User: A lysine on one of the target's helices meets a cluster of heavy-chain aspartates in this antibody Fv. The target is protein-L-isoaspartate O-methyltransferase from the Microgenomates group, possibly just one domain.

Target sequence: MTTREEMLETIRRYGVVDERVLAVLAGVDRAKFIAKEWKGVAYEDRPIPIGHEQTISQPYTVARMIELLVQSAKFIVQSSKVLEIGTGSGWQTGILAKLFAQVYSVEVIPELAERAGEILGKLKVQNAKLKVGDGKEGWREFAPYDGIICGANAQEAPRAWGDESKGGDEMGEF

Starting Fv: VH: EVQLQESGPGLVKPGGSLSLSCAASGFTFSDYDMSWVRQTPERGLEWVAYIDDDGSITYAPSTVKGRFTVSRDNAKNTLYLQMNSLTSEDTAVYYCAASDLLWGNIFVYWGQGTLVTVSS VL: DIQMTQSPASLSASVGDRVTITCRASENVYFLLAWYQQKPGKSPKLLVYNADILQEGVPSRFSGSGSGTDFSLTISSLQPEDFATYYCQHALSDSVTFGSGTKLEIK

Predicted starting complex, target first:
């Protein structure tokens, strides 16, 4: 069974080197966001089903996307406000909450938003706010954001994301 | 008030078995990973068992693997440790400890400890 | 296996002194390091987690620092209640390891 330490070594071997990002990935336990029947493979570097035809993303992909966001020259991480499109399992949301001052996360699937909120509450994450909504519309109430990041399914950044970003070009699309 | 209370002290002969329990109150037990940590003057603090919040993942170090089994009953707010094939090296004070899930295995709550003595 | 080397093993100091205790990990543990205080006959008490974050209720004279492999705990002005044994502990993996402890005694 792959361990968290082995997961981190894999991510590091693939080129993610930001020590704060790696430490938060270790600290926000991926297994807490995975259904009981899948926990035996929680730390393998692959997507895992979370229901509703969705997955918790590959650990490397999450790490790399967050590393790129953190390394943006346009903001100071510990004072930054970020928008996440696609809460999904809540794992990336939890990681962002440990790196940034405030996280706002939009999830279109109500059941996933509810489950992620319960997990994050259990982990006592206090600086992440979730809403059920259309990710293409962003979350205007708290705009502007210092950065925007989305799940692997995003095909093209909607216009609302550009309007809500302070820089207009800080979107984390994959 | 948060409390973790281990079962009372145990005396057991080498090769014997002992079961420990730890009753939790004052917090939501199912929100915490749990561990057993033992202590002697010679070896200090040694982590000997881990179980995650829903009981899906357990760990024991090689020094006790196969001999010690950890379990939990979240409906009863109780942590258990089954210790088999005991030797004098297992004589120690045993603590139950709760980990806040926020940052991994940091032990925010500790029991008062219970002495396990393995001797003839 | 990640080994935690603590130094000094013991230290004598007076009330009001500034003391520093060190902890070295055999491998990179990032900032996932905790410090505990244990008084005789009592269970350990968490002081610092994630290298430099004070647990709620811990006096501000305690501070932690370091990352990677080298860490320290500093008490800026010792009080009578600070004479105890201090342990470091890494929290990186499924294999938690404690340091051997530093006993802080009254001079």
């Amino acid at each position: 069974m792959t361990t968290r330490e082995e997961m981190l070594e894999t991510i590091r071997r693939y080129g993610v080197v930001d020590e704060r990002v790696l430490a938060v990935l270790a600290g926000v336990d991926r297994a807490k966001f995975i259904a009981k029947e899948w926990k035996g493979v929680a730390y393998e570097d692959r997507p895992i089903p979370i229901g509703h035809e969705q997955t918790i993303s590959q650990p490397y992909t999450v790490a790399r996307m967050i590393e790129l966001l953190v390394q943006s020259a346009k903001f100071i991480v510990q004072s930054s406000k970020v928008l996440e499109i696609g809460t999904g399992s809540g794992w990336q949301t939890g990681i962002l909450a440990k790196l940034f001052a405030q996280v706002y996360s939009v999830e279109v699937i109500p059941e996933l938003a509810e489950r992620a909120g319960e997990i994050l509450g259990k982990l006592k994450v206090q600086n992440a706010k979730l809403k059920v909504g259309d990710g293409k519309e962003g979350w205007r109430e708290f705009a502007p954001y210092d950065g925007i990041i989305c799940g692997a399914n995003a095909q093209e950044a909607p216009r609302a994301w550009g309007d809500e970003s302070k820089g207009g070009d800080e979107m984390g699309e994959f | 008030e948060v409390q973790l209370q281990e079962s009372g002290p145990g005396l057991v002969k080498p090769g014997g078995s002992l079961s420990l329990s730890c009753a939790a109150s004052g917090f939501t037990f199912s929100d915490y990973d749990m561990s057993w940590v033992r202590q002697t003057p010679e070896r200090g603090l040694e982590w000997v068992a881990y179980i995650d919040d829903d009981g899906s993942i357990t760990y024991a170090p090689s020094t006790v693997k196969g001999r010690f089994t950890v379990s939990r009953d979240n409906a009863k707010n109780t942590l258990y440790l089954q210790m088999n094939s005991l030797t004098s090296e297992d004589t120690a004070v045993y603590y139950c400890a709760a980990s806040d899930l926020l940052w991994g295995n940091i032990f925010v709550y500790w029991g008062q400890g219970t002495l396990v003595t393995v001797s003839s | 296996d990640i080994q935690m080397t603590q130094s000094p093993a013991s230290l004598s100091a007076s009330v009001g002194d500034r003391v520093t205790i060190t902890c070295r990990a055999s491998e990179n543990v990032y900032f996932l390091l905790a410090w505990y205080q244990q008084k005789p006959g009592k269970s350990p008490k968490l002081l610092v987690y994630n290298a430099d974050i004070l647990q709620e209720g811990v006096p501000s004279r305690f501070s932690g620092s370091g990352s990677g492999t080298d860490f320290s705990l500093t008490i800026s002005s010792l009080q009578p209640e600070d004479f105890a044994t201090y342990y470091c502990q890494h929290a990186l993996s499924d294999s938690v390891t404690f340091g051997s402890g530093t006993k802080l005694e009254i001079k």

What does the interface look like?

Reply: Every structure and outcome here is computed, not measured. Numbering runs sequentially along each chain. That lysine, target Lys32, forms salt bridges with heavy-chain Asp33 and Asp53. Heavy-chain CDR-H3 lies against target Gly27, Lys98 and Leu123, while light-chain CDR-L1 covers the helix around target Ala23.

User: What happens with serine in place of light-chain Ala91?

Reply: Predicted affinity is essentially unchanged, so the starting design remains the template. This CDR-L3 alanine has no steady contact, and serine only grazes target Arg4.

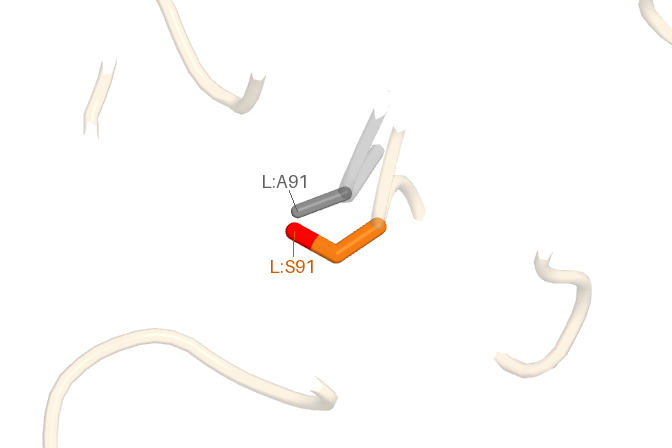
Serine in place of light-chain Ala91, with no target residue near enough to draw; close-ups show old side chains gray, new ones orange and target residues blue. Throughout, dashed lines are the polar contacts of just the one model drawn; the description keeps to bonds found in a majority of the models.

User: And tyrosine in place of light-chain Phe31?

Reply: Predicted affinity holds level, and the template stays. Both rings rest on target Ala23. The hydroxyl adds a hydrogen bond to that residue's backbone, perhaps only repaying the cost of shedding water.

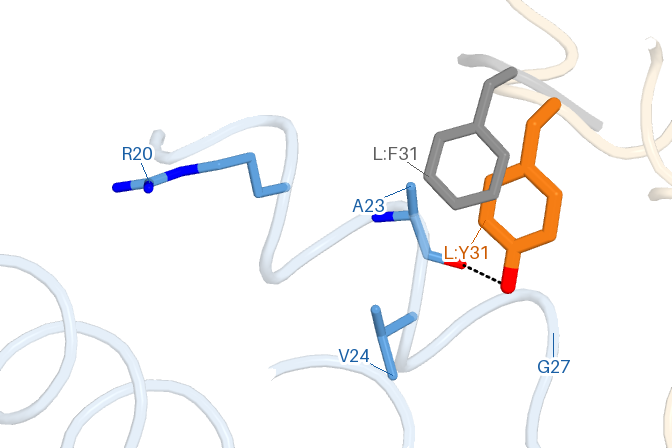
Tyrosine in place of light-chain Phe31, with target Arg20, Ala23, Val24 and Gly27.

User: What about heavy-chain leucine in place of Ser30, asparagine in place of Ser56 and phenylalanine in place of Leu101?

Reply: Predicted affinity is lower, so none is kept. Position 30 loses its backbone hydrogen bond to target Lys122, and position 56 loosens from target Lys36 and Lys39. Phe101 keeps leucine's contacts, but heavy-chain Asp53 loses its bridge to target Lys32. No single mutation can be blamed.

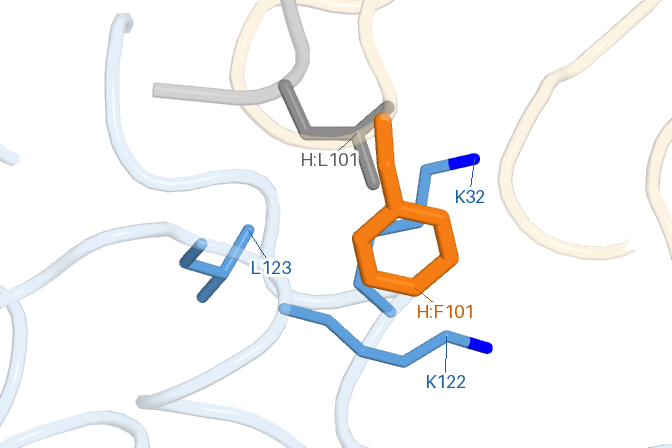
Phenylalanine in place of heavy-chain Leu101, with target Lys32, Lys122 and Leu123.

User: Leucine in place of heavy-chain Tyr50?

Reply: The trial leaves predicted affinity about the same, and the template stands. This CDR-H2 tyrosine only brushes target Lys32 and leucine makes no steady contact, so the ring seems to contribute little.

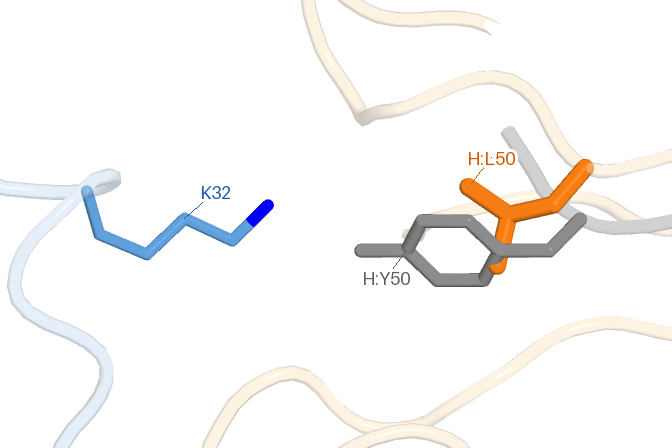
Leucine in place of heavy-chain Tyr50, with target Lys32.

User: Suppose we combine glycine in place of heavy-chain Asp33, leucine in place of heavy-chain Gly104 and tryptophan in place of light-chain Phe31.

Reply: Predicted affinity is far lower, and all are dropped. The complex cannot be modelled reliably. Removing the aspartate's bridge to target Lys32 is a plausible cause, though the added bulk elsewhere could also matter.

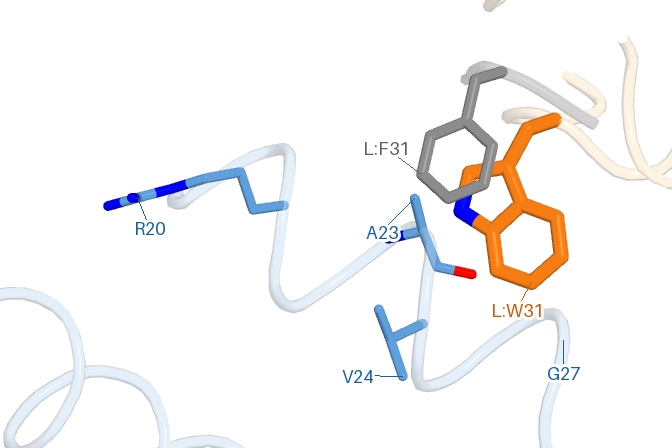
Tryptophan in place of light-chain Phe31, with target Arg20, Ala23, Val24 and Gly27.

User: How about arginine in place of heavy-chain Leu102, with light-chain threonine in place of Ser93 and glutamate in place of Asp94?

Reply: Predicted affinity is higher, and this becomes the template. Where leucine lay against target Lys98, Arg102 makes a backbone hydrogen bond to it and leans on target Lys124, despite their like charges. Thr93 keeps the contact with target Glu5, and Glu94 the bridge to target Arg4, though it nears target Asp29. The new CDR-H3 contacts may explain the gain, but the trial doesn't isolate them.

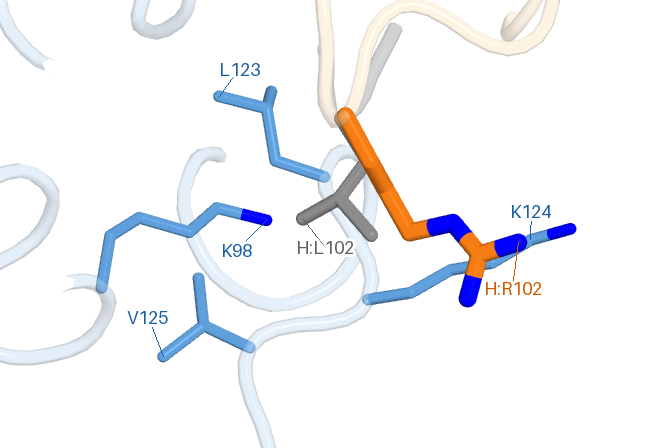
Arginine in place of heavy-chain Leu102, with target Lys98, Leu123, Lys124 and Val125.

User: Asparagine in place of heavy-chain Trp103?

Reply: This mutation alone makes predicted affinity far lower, so tryptophan stays. Its ring lies against target Val24 and Lys98, and with asparagine no dependable binding arrangement emerges. A small polar side chain probably cannot cover the valine and the lysine's hydrocarbon stem.

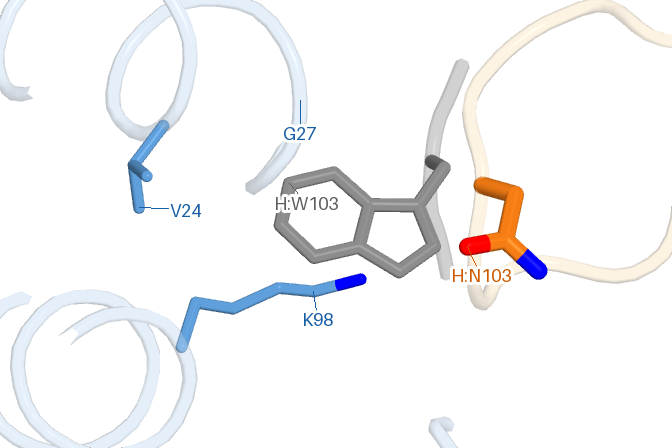
Asparagine in place of heavy-chain Trp103, with target Val24, Gly27 and Lys98.

User: What of aspartate in place of heavy-chain Ser56, with light-chain tryptophan in place of Phe31 and glutamine in place of Glu94?

Reply: Far lower predicted affinity rules out the set, and the Fv's placement is uncertain. Glutamine removes the charge that paired with target Arg4. Trp31 also appears in an earlier steep drop and may crowd target Ala23, but it is never tested alone.

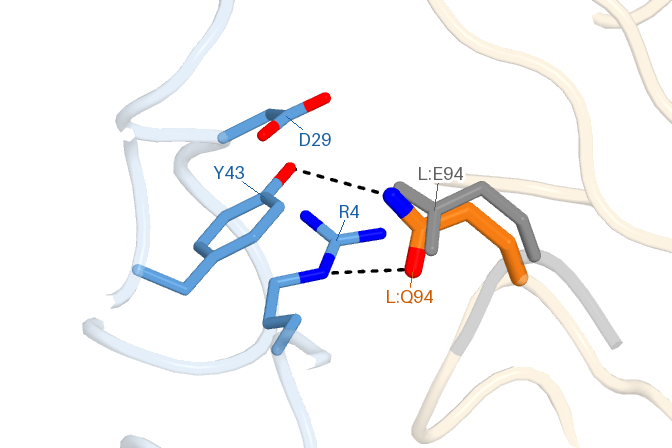
Glutamine in place of light-chain Glu94, with target Arg4, Asp29 and Tyr43.

User: Tryptophan in place of heavy-chain Arg102?

Reply: Predicted affinity is higher, and Trp102 enters the template. The backbone hydrogen bond to target Lys98 survives, while the ring settles against that lysine and target Val125. The gain probably reflects nonpolar contact and relief from the like charge of target Lys124.

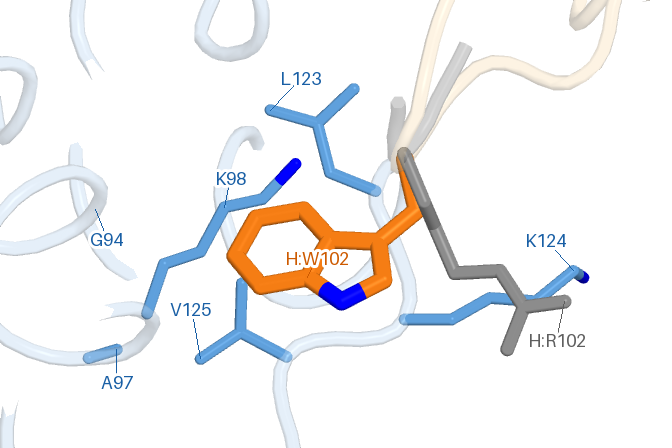
Tryptophan in place of heavy-chain Arg102, with target Gly94, Ala97, Lys98, Leu123, Lys124 and Val125.

User: And phenylalanine in place of that Trp102?

Reply: Predicted affinity is lower, so the template keeps tryptophan. Phenylalanine touches target Val28, Lys98 and Val125, but the backbone hydrogen bond disappears and heavy-chain Leu101 leaves target Lys122. An aromatic ring alone seems insufficient.

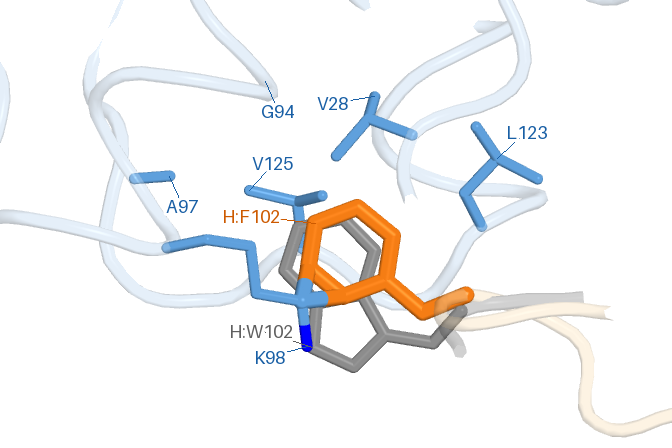
Phenylalanine in place of heavy-chain Trp102, with target Val28, Gly94, Ala97, Lys98, Leu123 and Val125.

User: What about glutamine in place of heavy-chain Ser56, with light-chain proline in place of Tyr30 and tyrosine in place of Leu32?

Reply: These give far lower predicted affinity and are discarded. No trustworthy complex is available to explain it. Proline removes a ring that spans target Glu19, Leu22 and Ala23, and tyrosine adds bulk beside that alanine, so either could contribute.

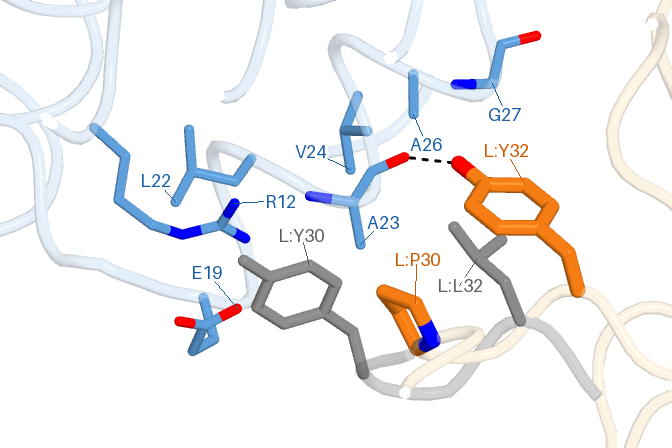
Light-chain proline in place of Tyr30 and tyrosine in place of Leu32, with target Arg12, Glu19, Leu22, Ala23, Val24, Ala26 and Gly27.

User: Aspartate in place of heavy-chain Ser56, with light-chain phenylalanine in place of Tyr30 and glutamine in place of Glu94?

Reply: Predicted affinity comes out lower, and the template stays. Asp56 gains salt bridges to target Lys36 and Lys39, and Phe30 keeps tyrosine's contacts while reaching target Arg12. Gln94 trades the bridge to target Arg4 for a hydrogen bond to target Tyr43. That trade may cost something, but the contacts don't clearly explain the decline.

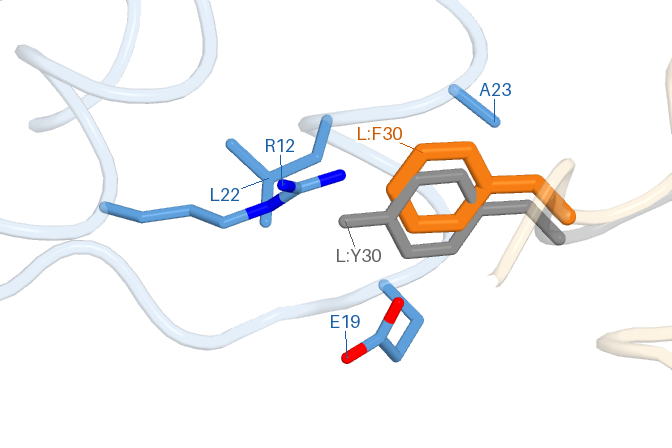
Phenylalanine in place of light-chain Tyr30, with target Arg12, Glu19, Leu22 and Ala23.

User: Take heavy-chain proline in place of Asp33 and serine in place of Gly104, plus phenylalanine in place of light-chain Tyr30.

Reply: Predicted affinity is far lower, and nothing carries forward. Ser104 gains a hydrogen bond to the backbone of target Gly27, and Phe30 keeps the existing contacts. Proline, however, cannot bridge to target Lys32, and heavy-chain Asp53 loses its bridge to target Lys122. Weakened charge pairing is a likely cause.

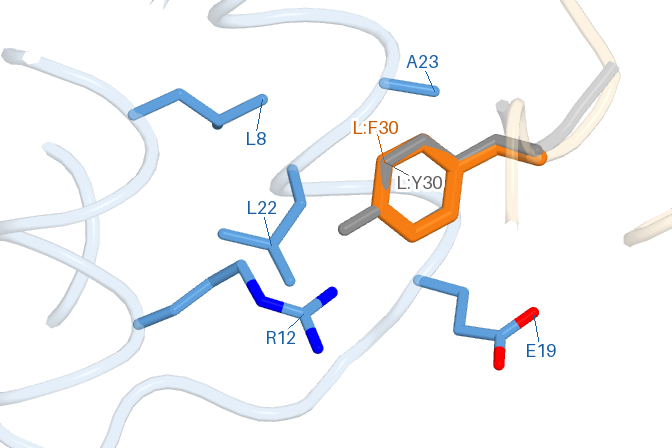
Phenylalanine in place of light-chain Tyr30, with target Leu8, Arg12, Glu19, Leu22 and Ala23.

User: Aspartate back in place of light-chain Glu94?

Reply: There is no real change in predicted affinity, so glutamate stays. Either acid bridges to target Arg4, and the shorter one's avoidance of target Asp29 brings no evident benefit.

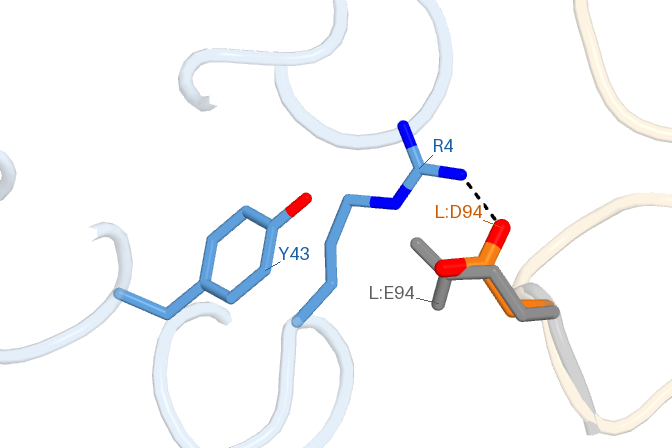
Aspartate in place of light-chain Glu94, with target Arg4 and Tyr43.

User: Tryptophan in place of heavy-chain Asp33?

Reply: Predicted affinity is far lower, and aspartate is retained. The variant has no convincing docked arrangement. Glycine, proline and tryptophan here all accompany steep drops, which suggests that losing the charge opposite target Lys32 matters more than size.

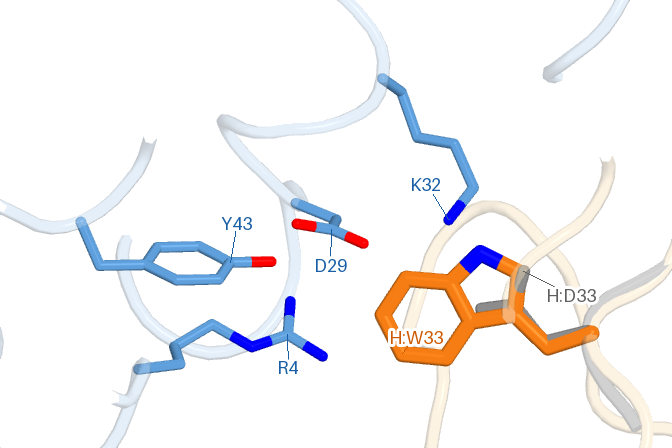
Tryptophan in place of heavy-chain Asp33, laid onto the earlier design's pose, with target Arg4, Asp29, Lys32 and Tyr43.

User: What about heavy-chain arginine in place of Trp102 and leucine in place of Gly104, with glutamate in place of light-chain Gln55?

Reply: Higher predicted affinity makes this the template. Glycine had no steady contact, whereas Leu104 rests against target Arg4 and Asp29 and forms a backbone-to-backbone hydrogen bond with target Gly27. Arg102 returns to target Lys124, position 55 stays out of contact, and light-chain Glu94 loses its bridge to target Arg4. Since tryptophan outdid arginine earlier, Leu104 is the likeliest contributor, though it is not isolated.

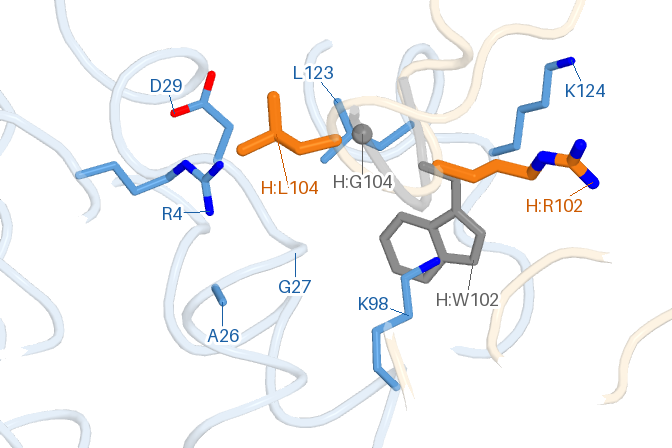
Heavy-chain arginine in place of Trp102 and leucine in place of Gly104, with target Arg4, Ala26, Gly27, Asp29, Lys98, Leu123 and Lys124.

User: Phenylalanine in place of light-chain Leu32?

Reply: Predicted affinity is far lower, so leucine stays. The ring extends from target Ala23 to Gly27, while backbone hydrogen bonds from heavy-chain Leu104 to target Gly27 and light-chain Leu92 to target Arg4 vanish. Its bulk probably displaces the neighbouring loops.

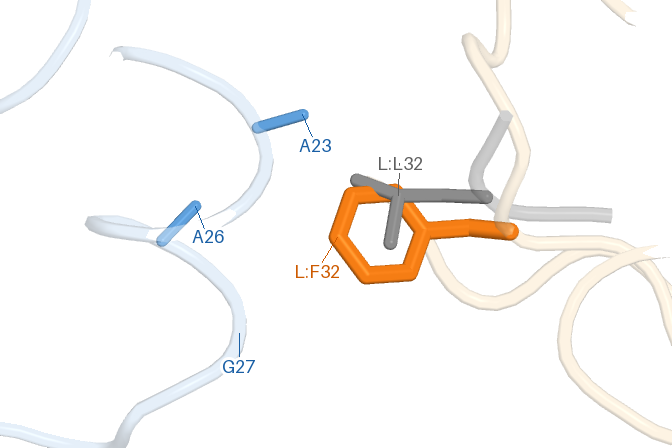
Phenylalanine in place of light-chain Leu32, with target Ala23, Ala26 and Gly27.

User: Which design is best overall?

Reply: The current template, with heavy-chain Arg102 and Leu104 and light-chain Glu55, Thr93 and Glu94. Its predicted affinity is far higher than the starting design's, and its interface is modelled with confidence.

Final Fv: VH: EVQLQESGPGLVKPGGSLSLSCAASGFTFSDYDMSWVRQTPERGLEWVAYIDDDGSITYAPSTVKGRFTVSRDNAKNTLYLQMNSLTSEDTAVYYCAASDLRWLNIFVYWGQGTLVTVSS VL: DIQMTQSPASLSASVGDRVTITCRASENVYFLLAWYQQKPGKSPKLLVYNADILEEGVPSRFSGSGSGTDFSLTISSLQPEDFATYYCQHALTESVTFGSGTKLEIK

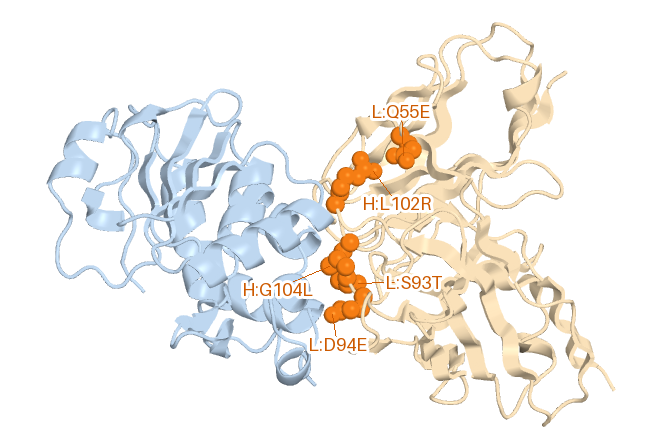
The final complex, with the target pale blue, the binder pale orange and side chains that differ from the start as orange spheres.

User: So what does this target want?

Reply: The predictions favor acids facing its lysines: heavy-chain Asp33 at target Lys32, and heavy-chain Asp52, Asp53 and Asp54 around target Lys36 and Lys39. In heavy-chain CDR-H3, they favor Trp103 against target Val24 and Lys98, tryptophan or arginine at 102 with a backbone hydrogen bond to that lysine, and probably leucine at 104.

On the light-chain side, the favored designs keep Tyr30, phenylalanine or tyrosine at 31 and Leu32 over the target's Ala23 helix, with either acid at 94 near target Arg4. The predictions argue against removing the charge at heavy-chain 33, putting a small polar residue at heavy-chain 103, or forcing an aromatic ring into light-chain 32.